Client: The site that interests me centres on a glutamine in a strand of ribosomal RNA small subunit methyltransferase G, from Pseudomonadota.

The target sequence is: MGENLNLSKSEKALLKKGVIALGLSHSNEEIEQQSKYLELLLEANKNINLTGITQPKEAVIKHTLDSLSASKAIEGSKIIDIGSGGGTPGIPLAIANPDKHFYLIDSVLKKTNFLDEATKALGLKNTTVICQRGERINNISADTVVSRAFGSLNYLIDASKKMVTKNGLFLAMKGKIKHEEINELMKDFSVLQIQEIKVPYLEATRHFVFIKRK

My starting nanobody is: QLQLQESGPGLVKPSETLSLTCTVSGGSISTDSINWGWIRQPPGKGLEWIGHIVFGGYTNYNPSLENRVTISVDTSKNQFSLKLSSVTAADTAVYYCARLYFSPKRGFYFDYRGQGTLVTVSS

Backbone model:
Amino acid sequence: MGENLNLSKSEKALLKKGVIALGLSHSNEEIEQQSKYLELLLEANKNINLTGITQPKEAVIKHTLDSLSASKAIEGSKIIDIGSGGGTPGIPLAIANPDKHFYLIDSVLKKTNFLDEATKALGLKNTTVICQRGERINNISADTVVSRAFGSLNYLIDASKKMVTKNGLFLAMKGKIKHEEINELMKDFSVLQIQEIKVPYLEATRHFVFIKRK
Amino acid sequence: QLQLQESGPGLVKPSETLSLTCTVSGGSISTDSINWGWIRQPPGKGLEWIGHIVFGGYTNYNPSLENRVTISVDTSKNQFSLKLSSVTAADTAVYYCARLYFSPKRGFYFDYRGQGTLVTVSS
Repeated sequence: MGENLNLSKSEKALLKKGVIALGLSHSNEEIEQQSKYLELLLEANKNINLTGITQPKEAVIKHTLDSLSASKAIEGSKIIDIGSGGGTPGIPLAIANPDKHFYLIDSVLKKTNFLDEATKALGLKNTTVICQRGERINNISADTVVSRAFGSLNYLIDASKKMVTKNGLFLAMKGKIKHEEINELMKDFSVLQIQEIKVPYLEATRHFVFIKRK
Repeated sequence: QLQLQESGPGLVKPSETLSLTCTVSGGSISTDSINWGWIRQPPGKGLEWIGHIVFGGYTNYNPSLENRVTISVDTSKNQFSLKLSSVTAADTAVYYCARLYFSPKRGFYFDYRGQGTLVTVSS
């Protein structure tokens, strides 16, 4: 285990209130796992550039609560987090959804080393970390792929389509929506919905883009 | 309060283009998270989804109709439209404009629709 860096009592309270505001429930153990994940992320970030967010309160909002906002949007039992990076949204979602299996995929070794260490330190039984480009993975068949900050919609699809079932969901977590990105979507895929998302305590706009094969 | 109203000719000749407009009042057509679309009910049959437009102008069409259907938006008039080309008697139906949503749990569903307008395809 790394250094035991605790969130303040007020930051844990913010996390608890935010989970409830999302319509989710967490046990005390799950709250501690979410807290420990952020502590591990912020500590590792001192040496590995995993995130631009360095303040714990901001990380509760923009990493954990933002990630958990997708908890009710993911479909099925096998979930991919493509371009997982420091583990958002995949690790917060894996804590919240112990009956689902999460594949945490990133092509950068330093990032997947962190993901391995974090998931082991958290005791997660429902994760698999893969250091590989998504388009080169041929032995996974997932129900949902989710991404945050992973580039264009077409890039998400190209990186992940071989790993997603025929009826599987591509879920892109976006801040602002670029109209040209939507209009340039590959012919074999359809945007089913663009949904505005309210993340607790976040004033910035968030959207989910729901995509499926035609 | 949101309201949707269909307008357009009630009679269209075979081989011509069916053209309808939906006027939205009590809300903006440009709102994110909202799909605007068309459904129809042929006599004695169930509801059939024609197509819808997603934020940013992206359109999804029923595969059985996609080569004949165009849905477009005029944000300046707060309206969206349907054009269905090369109509036959099989296109006779009550046409509704609607607000539609997708969710993983429910799939597609609508919460508002217009009163409907009968369009008859006849010589």

How do they meet?

Consultant: The structures are predicted, and every verdict on binding is computed from them, not measured. Numbering runs sequentially along each chain, without an antibody scheme. Your glutamine is target Q193, which hydrogen bonds with the binder's S33 and N35 in CDR1 and F102 in CDR3. CDR2 lies against nearby target residues, including I182, V191 and I194.

Client: What does S33V, in CDR1, do?

Consultant: Computed binding goes down sharply. The binder's S33 makes backbone hydrogen bonds to target Q193 and I194, rests against Q195 and bonds to the backbone of E196. With valine, no reliable bound arrangement emerges. Valine lacks the hydroxyl and branches right beside the backbone, which may be awkward so close to a strand. The starting design remains the parent sequence.

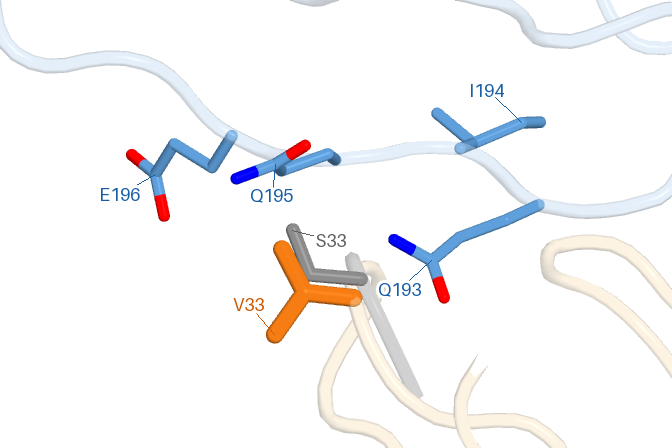
S33V beside target Q193, I194, Q195 and E196, with the old side chain gray, the new one orange and target residues blue. Here and below, any dashes link polar atoms that lie close in one sampled model; the discussion ignores those that don't recur across predictions.

Client: And F102W, in CDR3?

Consultant: It outperforms the parent sequence in silico. Phenylalanine sits against target L192, Q193 and F210. Tryptophan keeps L192, F210 and the backbone hydrogen bond to Q193, trading the packing on Q193 for L169 and K212. The larger ring probably covers this mostly hydrophobic patch better, although the binder's F108 loses touch with target L192. W102 is carried forward.

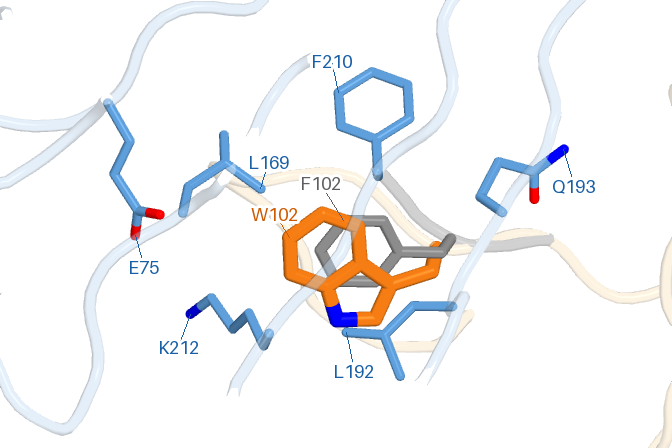
F102W among target L169, L192, Q193, F210 and K212.

Client: How about W102P with P104Q, in the same loop?

Consultant: That design underperforms badly in silico. In the parent sequence, W102 covers its patch while the binder's P104 lies against target A73, E75 and F210. The variant cannot be placed with confidence. Proline at 102 removes both the aromatic ring and the backbone NH, and glutamine at 104 may loosen the loop, but their effects can't be separated.

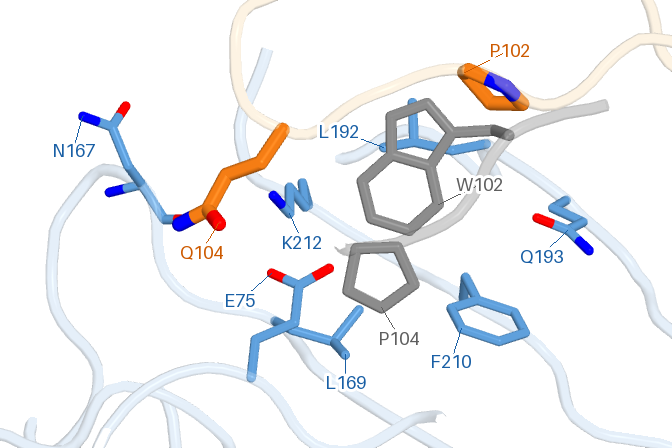
W102P and P104Q near target E75, L169, L192, Q193 and F210.

Client: Back in CDR1, what comes of S33Y?

Consultant: Computed binding is about level, so S33 stays. In the current parent sequence, serine has a backbone hydrogen bond to target Q193 and touches Q195 and E196. Tyrosine instead leans on I194 and H207 and hydrogen bonds to that histidine. The new contacts plausibly repay the lost ones, which suggests that size alone is not valine's problem.

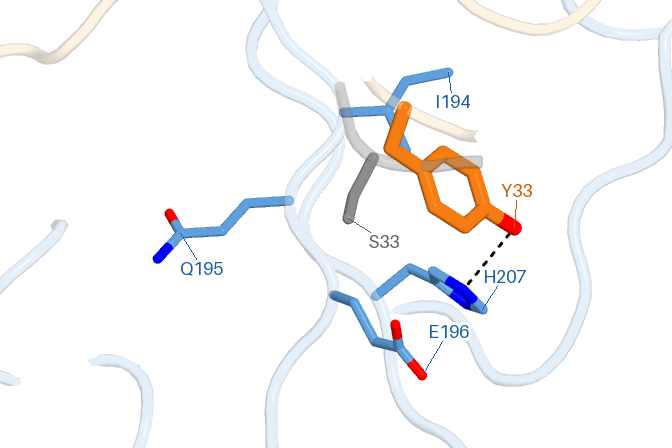
S33Y with target I194, Q195, E196 and H207.

Client: What about Y58L, in CDR2?

Consultant: It roughly ties with the parent sequence in silico and is not kept. Tyrosine contacts target I182 and V191, whereas leucine contacts I182 and L185. That looks like an even exchange of hydrophobic partners.

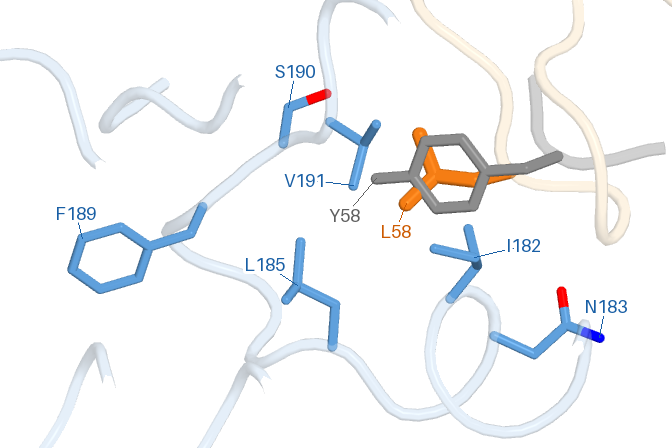
Y58L facing target I182, L185 and V191.

Client: And F55Q, also in CDR2?

Consultant: Computed binding hardly moves. The binder's F55 nestles against target I177, H179 and I194, while glutamine only grazes the last two. Since so much packing can go at little cost, I infer that this ring contributes modestly. The parent sequence is unchanged.

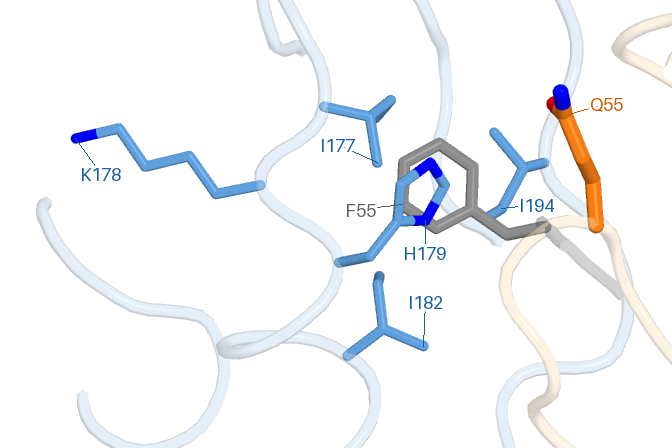
F55Q near target I177, H179 and I194.

Client: Suppose N35L in CDR1 is combined with Y58I in CDR2.

Consultant: Then computed binding goes down steeply. In the parent sequence, N35 hydrogen bonds to target Q193 and Y58 touches target I182 and V191. The variant has no trustworthy placement to compare. A leucine side chain cannot form that hydrogen bond, which makes it a suspect, but isoleucine may also fit poorly.

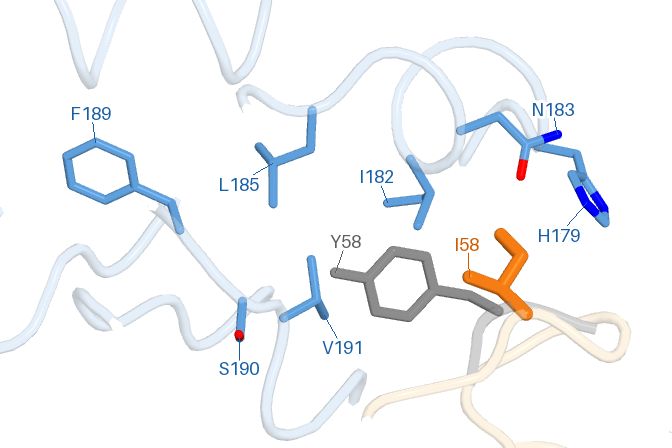
Y58I alongside target I182, L185, S190 and V191.

Client: How does F55M fare?

Consultant: It performs on a par with the parent sequence in silico. Methionine retains contact with target I177 and I194 but lets go of H179. Together with the glutamine result, this suggests a tolerant position. F55 stays.

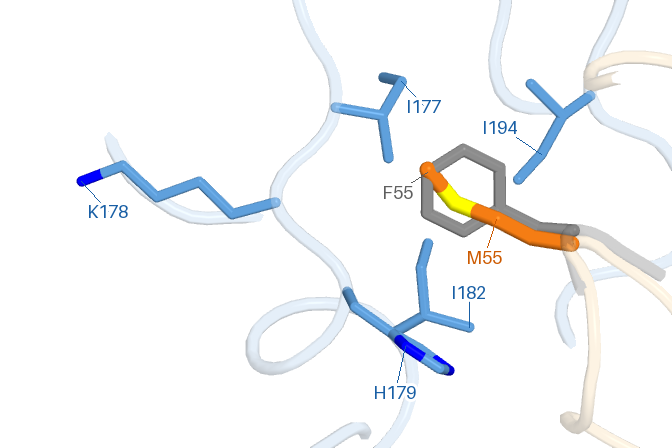
F55M near target I177, H179 and I194.

Client: What happens with Y58W and N60D together in CDR2?

Consultant: The pair underperforms in silico by a wide margin. Tryptophan keeps target I182 and V191 and adds L185 and S190. At binder position 60, asparagine's hydrogen bond to the backbone of target V191 gives way to one from aspartate to S190. Aspartate brings a charge and lacks the amide's hydrogen bond donor, which might be costly, though tryptophan's bulk could matter too. Touching more residues does not ensure a better design.

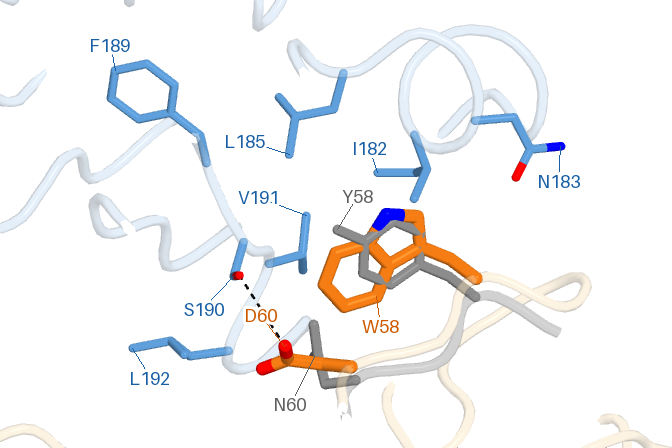
Y58W and N60D with target I182, L185, S190 and V191.

Client: And N35D by itself?

Consultant: Computed binding goes far down. The binder's N35 hydrogen bonds to target Q193, and with aspartate there the complex has no dependable predicted arrangement. The two side chains are nearly the same shape, so the likely cause is chemical: a neutral amide becomes a negative charge that this spot may not accommodate.

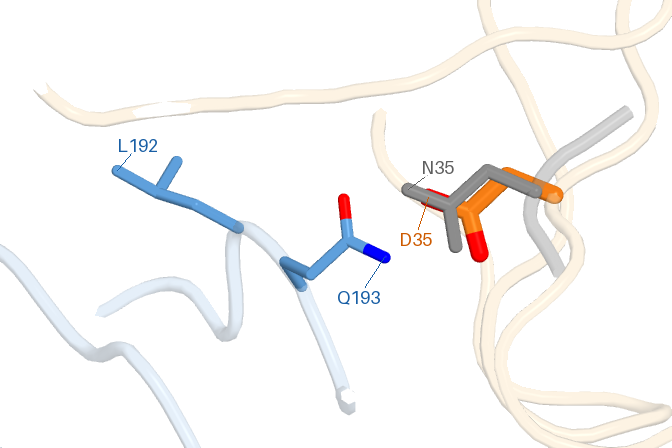
N35D next to target L192 and Q193.

Client: What about N35Y in CDR1 with P104K in CDR3?

Consultant: This design heavily underperforms in silico, and the nanobody settles in a different pose. Binder position 35 leaves target Q193 to rest against and hydrogen bond with target H101. Binder position 104 leaves A73, E75 and F210 for a hydrogen bond to target Q33. One or both larger side chains may be incompatible with the original fit.

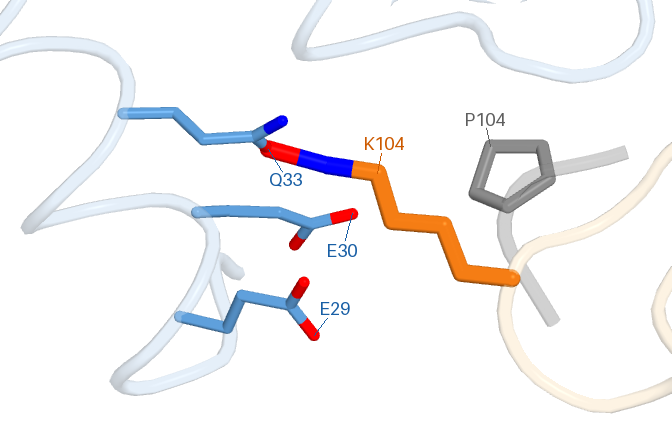
P104K near target E29, E30 and Q33, with the old binder laid onto the new pose.

Client: How does the single swap N60Q do?

Consultant: Computed binding goes down, so N60 stays. Asparagine hydrogen bonds to the backbone of target V191, while glutamine touches and bonds to S190 instead. The amide is the same but sits one carbon farther out, so reach seems to matter. The design containing N60D loses that same backbone bond.

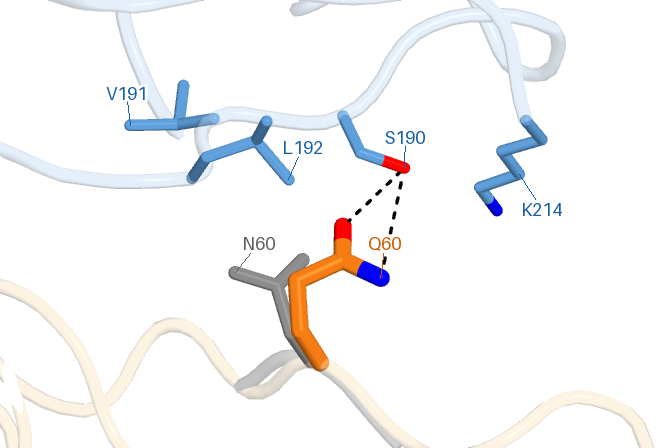
N60Q beside target S190, V191 and L192.

Client: What do Y101F and F110I do in CDR3?

Consultant: Together they outperform the parent sequence in silico, and both are carried forward. Binder position 101 only brushes target Q193 with either ring, and position 110 has no lasting target contact before or after, so their own contacts don't explain the gain. The binder's F108 does regain its contact with target L192. The loop may sit differently, but neither swap can be credited alone.

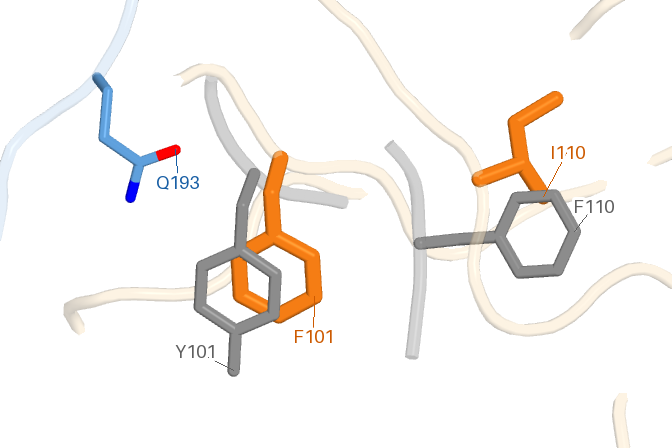
Y101F and F110I with target Q193.

Client: And F101M on that background?

Consultant: It underperforms the new parent sequence in silico. Both side chains make only glancing contact with target Q193, so the interface offers no clear reason. Perhaps an aromatic ring supports the shape of CDR3 better than flexible methionine does. F101 is retained.

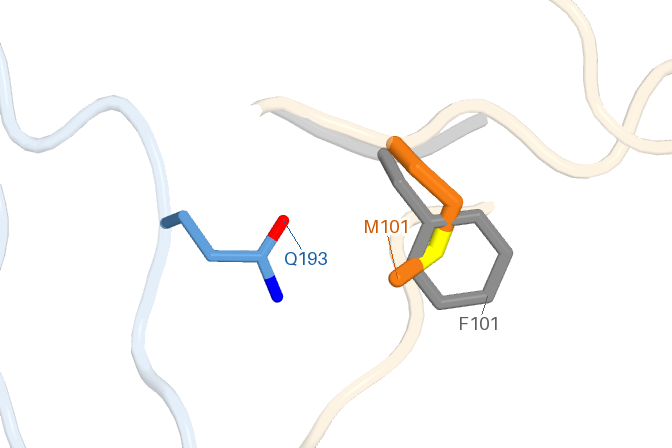
F101M with target Q193.

Client: What is the effect of Y58F, in CDR2?

Consultant: Computed binding goes up by a large margin, and the swap is kept. Tyrosine in this parent sequence lies against target I182, S190 and V191, and phenylalanine holds those while adding L185. Elsewhere, the binder's D32 gains packing against target H207, and its V54 loses contact with target I194. Dropping the hydroxyl probably lets the ring settle into this largely hydrophobic patch. Leucine also reaches L185 but loses V191 and brings no gain, so spanning the patch may be what counts. Tryptophan spans it too, but appears only alongside N60D.

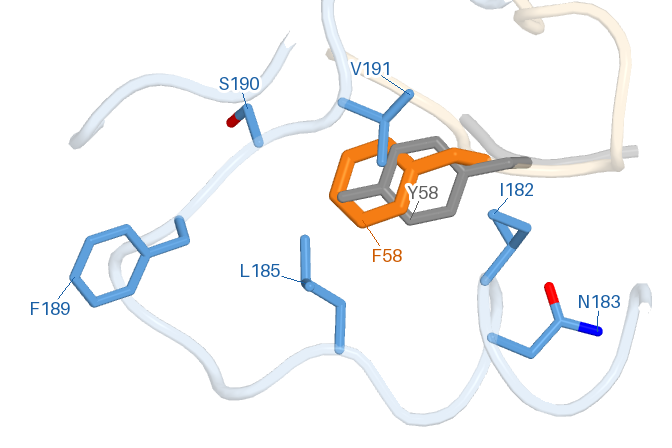
Y58F facing target I182, L185, S190 and V191.

Client: Which design comes out best overall?

Consultant: The one carrying Y58F, Y101F, F102W and F110I. It far outperforms the starting design in silico, and its interface is predicted with confidence.

Its sequence is: QLQLQESGPGLVKPSETLSLTCTVSGGSISTDSINWGWIRQPPGKGLEWIGHIVFGGFTNYNPSLENRVTISVDTSKNQFSLKLSSVTAADTAVYYCARLFWSPKRGFYIDYRGQGTLVTVSS

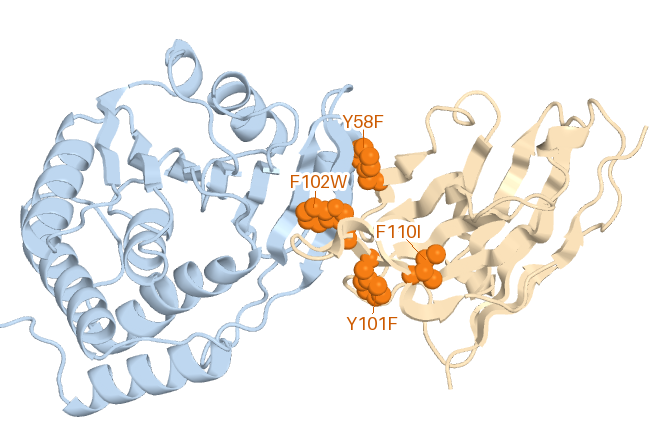
The whole final complex, with the target pale blue, the binder pale orange and the side chains changed by Y58F, Y101F, F102W and F110I as orange spheres.

Client: So what does this target want from a binder?

Consultant: The predictions favor hydrogen bonds along the target strand around Q193, flanked by aromatic packing. For the packing, they prefer phenylalanine at binder position 58, across target I182, L185 and V191, and tryptophan at 102, over target L169, L192, F210 and K212. The binder's P104 and F108 extend that second patch. Its F101 and I110 are favored as a pair despite scant target contact, and methionine at 101 is a step back.

Along the strand, the predictions favor short, neutral polar side chains: the binder's N35 for target Q193, N60 for the backbone of target V191, and S33 for the backbone of target E196. There is some freedom, since position 33 tolerates tyrosine and position 55 accepts glutamine or methionine. The swaps to avoid on their own are S33V, N35D and N60Q. Proline at 102, aspartate at 60, leucine or tyrosine at 35, isoleucine or tryptophan at 58, and glutamine or lysine at 104 also warrant caution, though their poor computed binding comes only from paired swaps.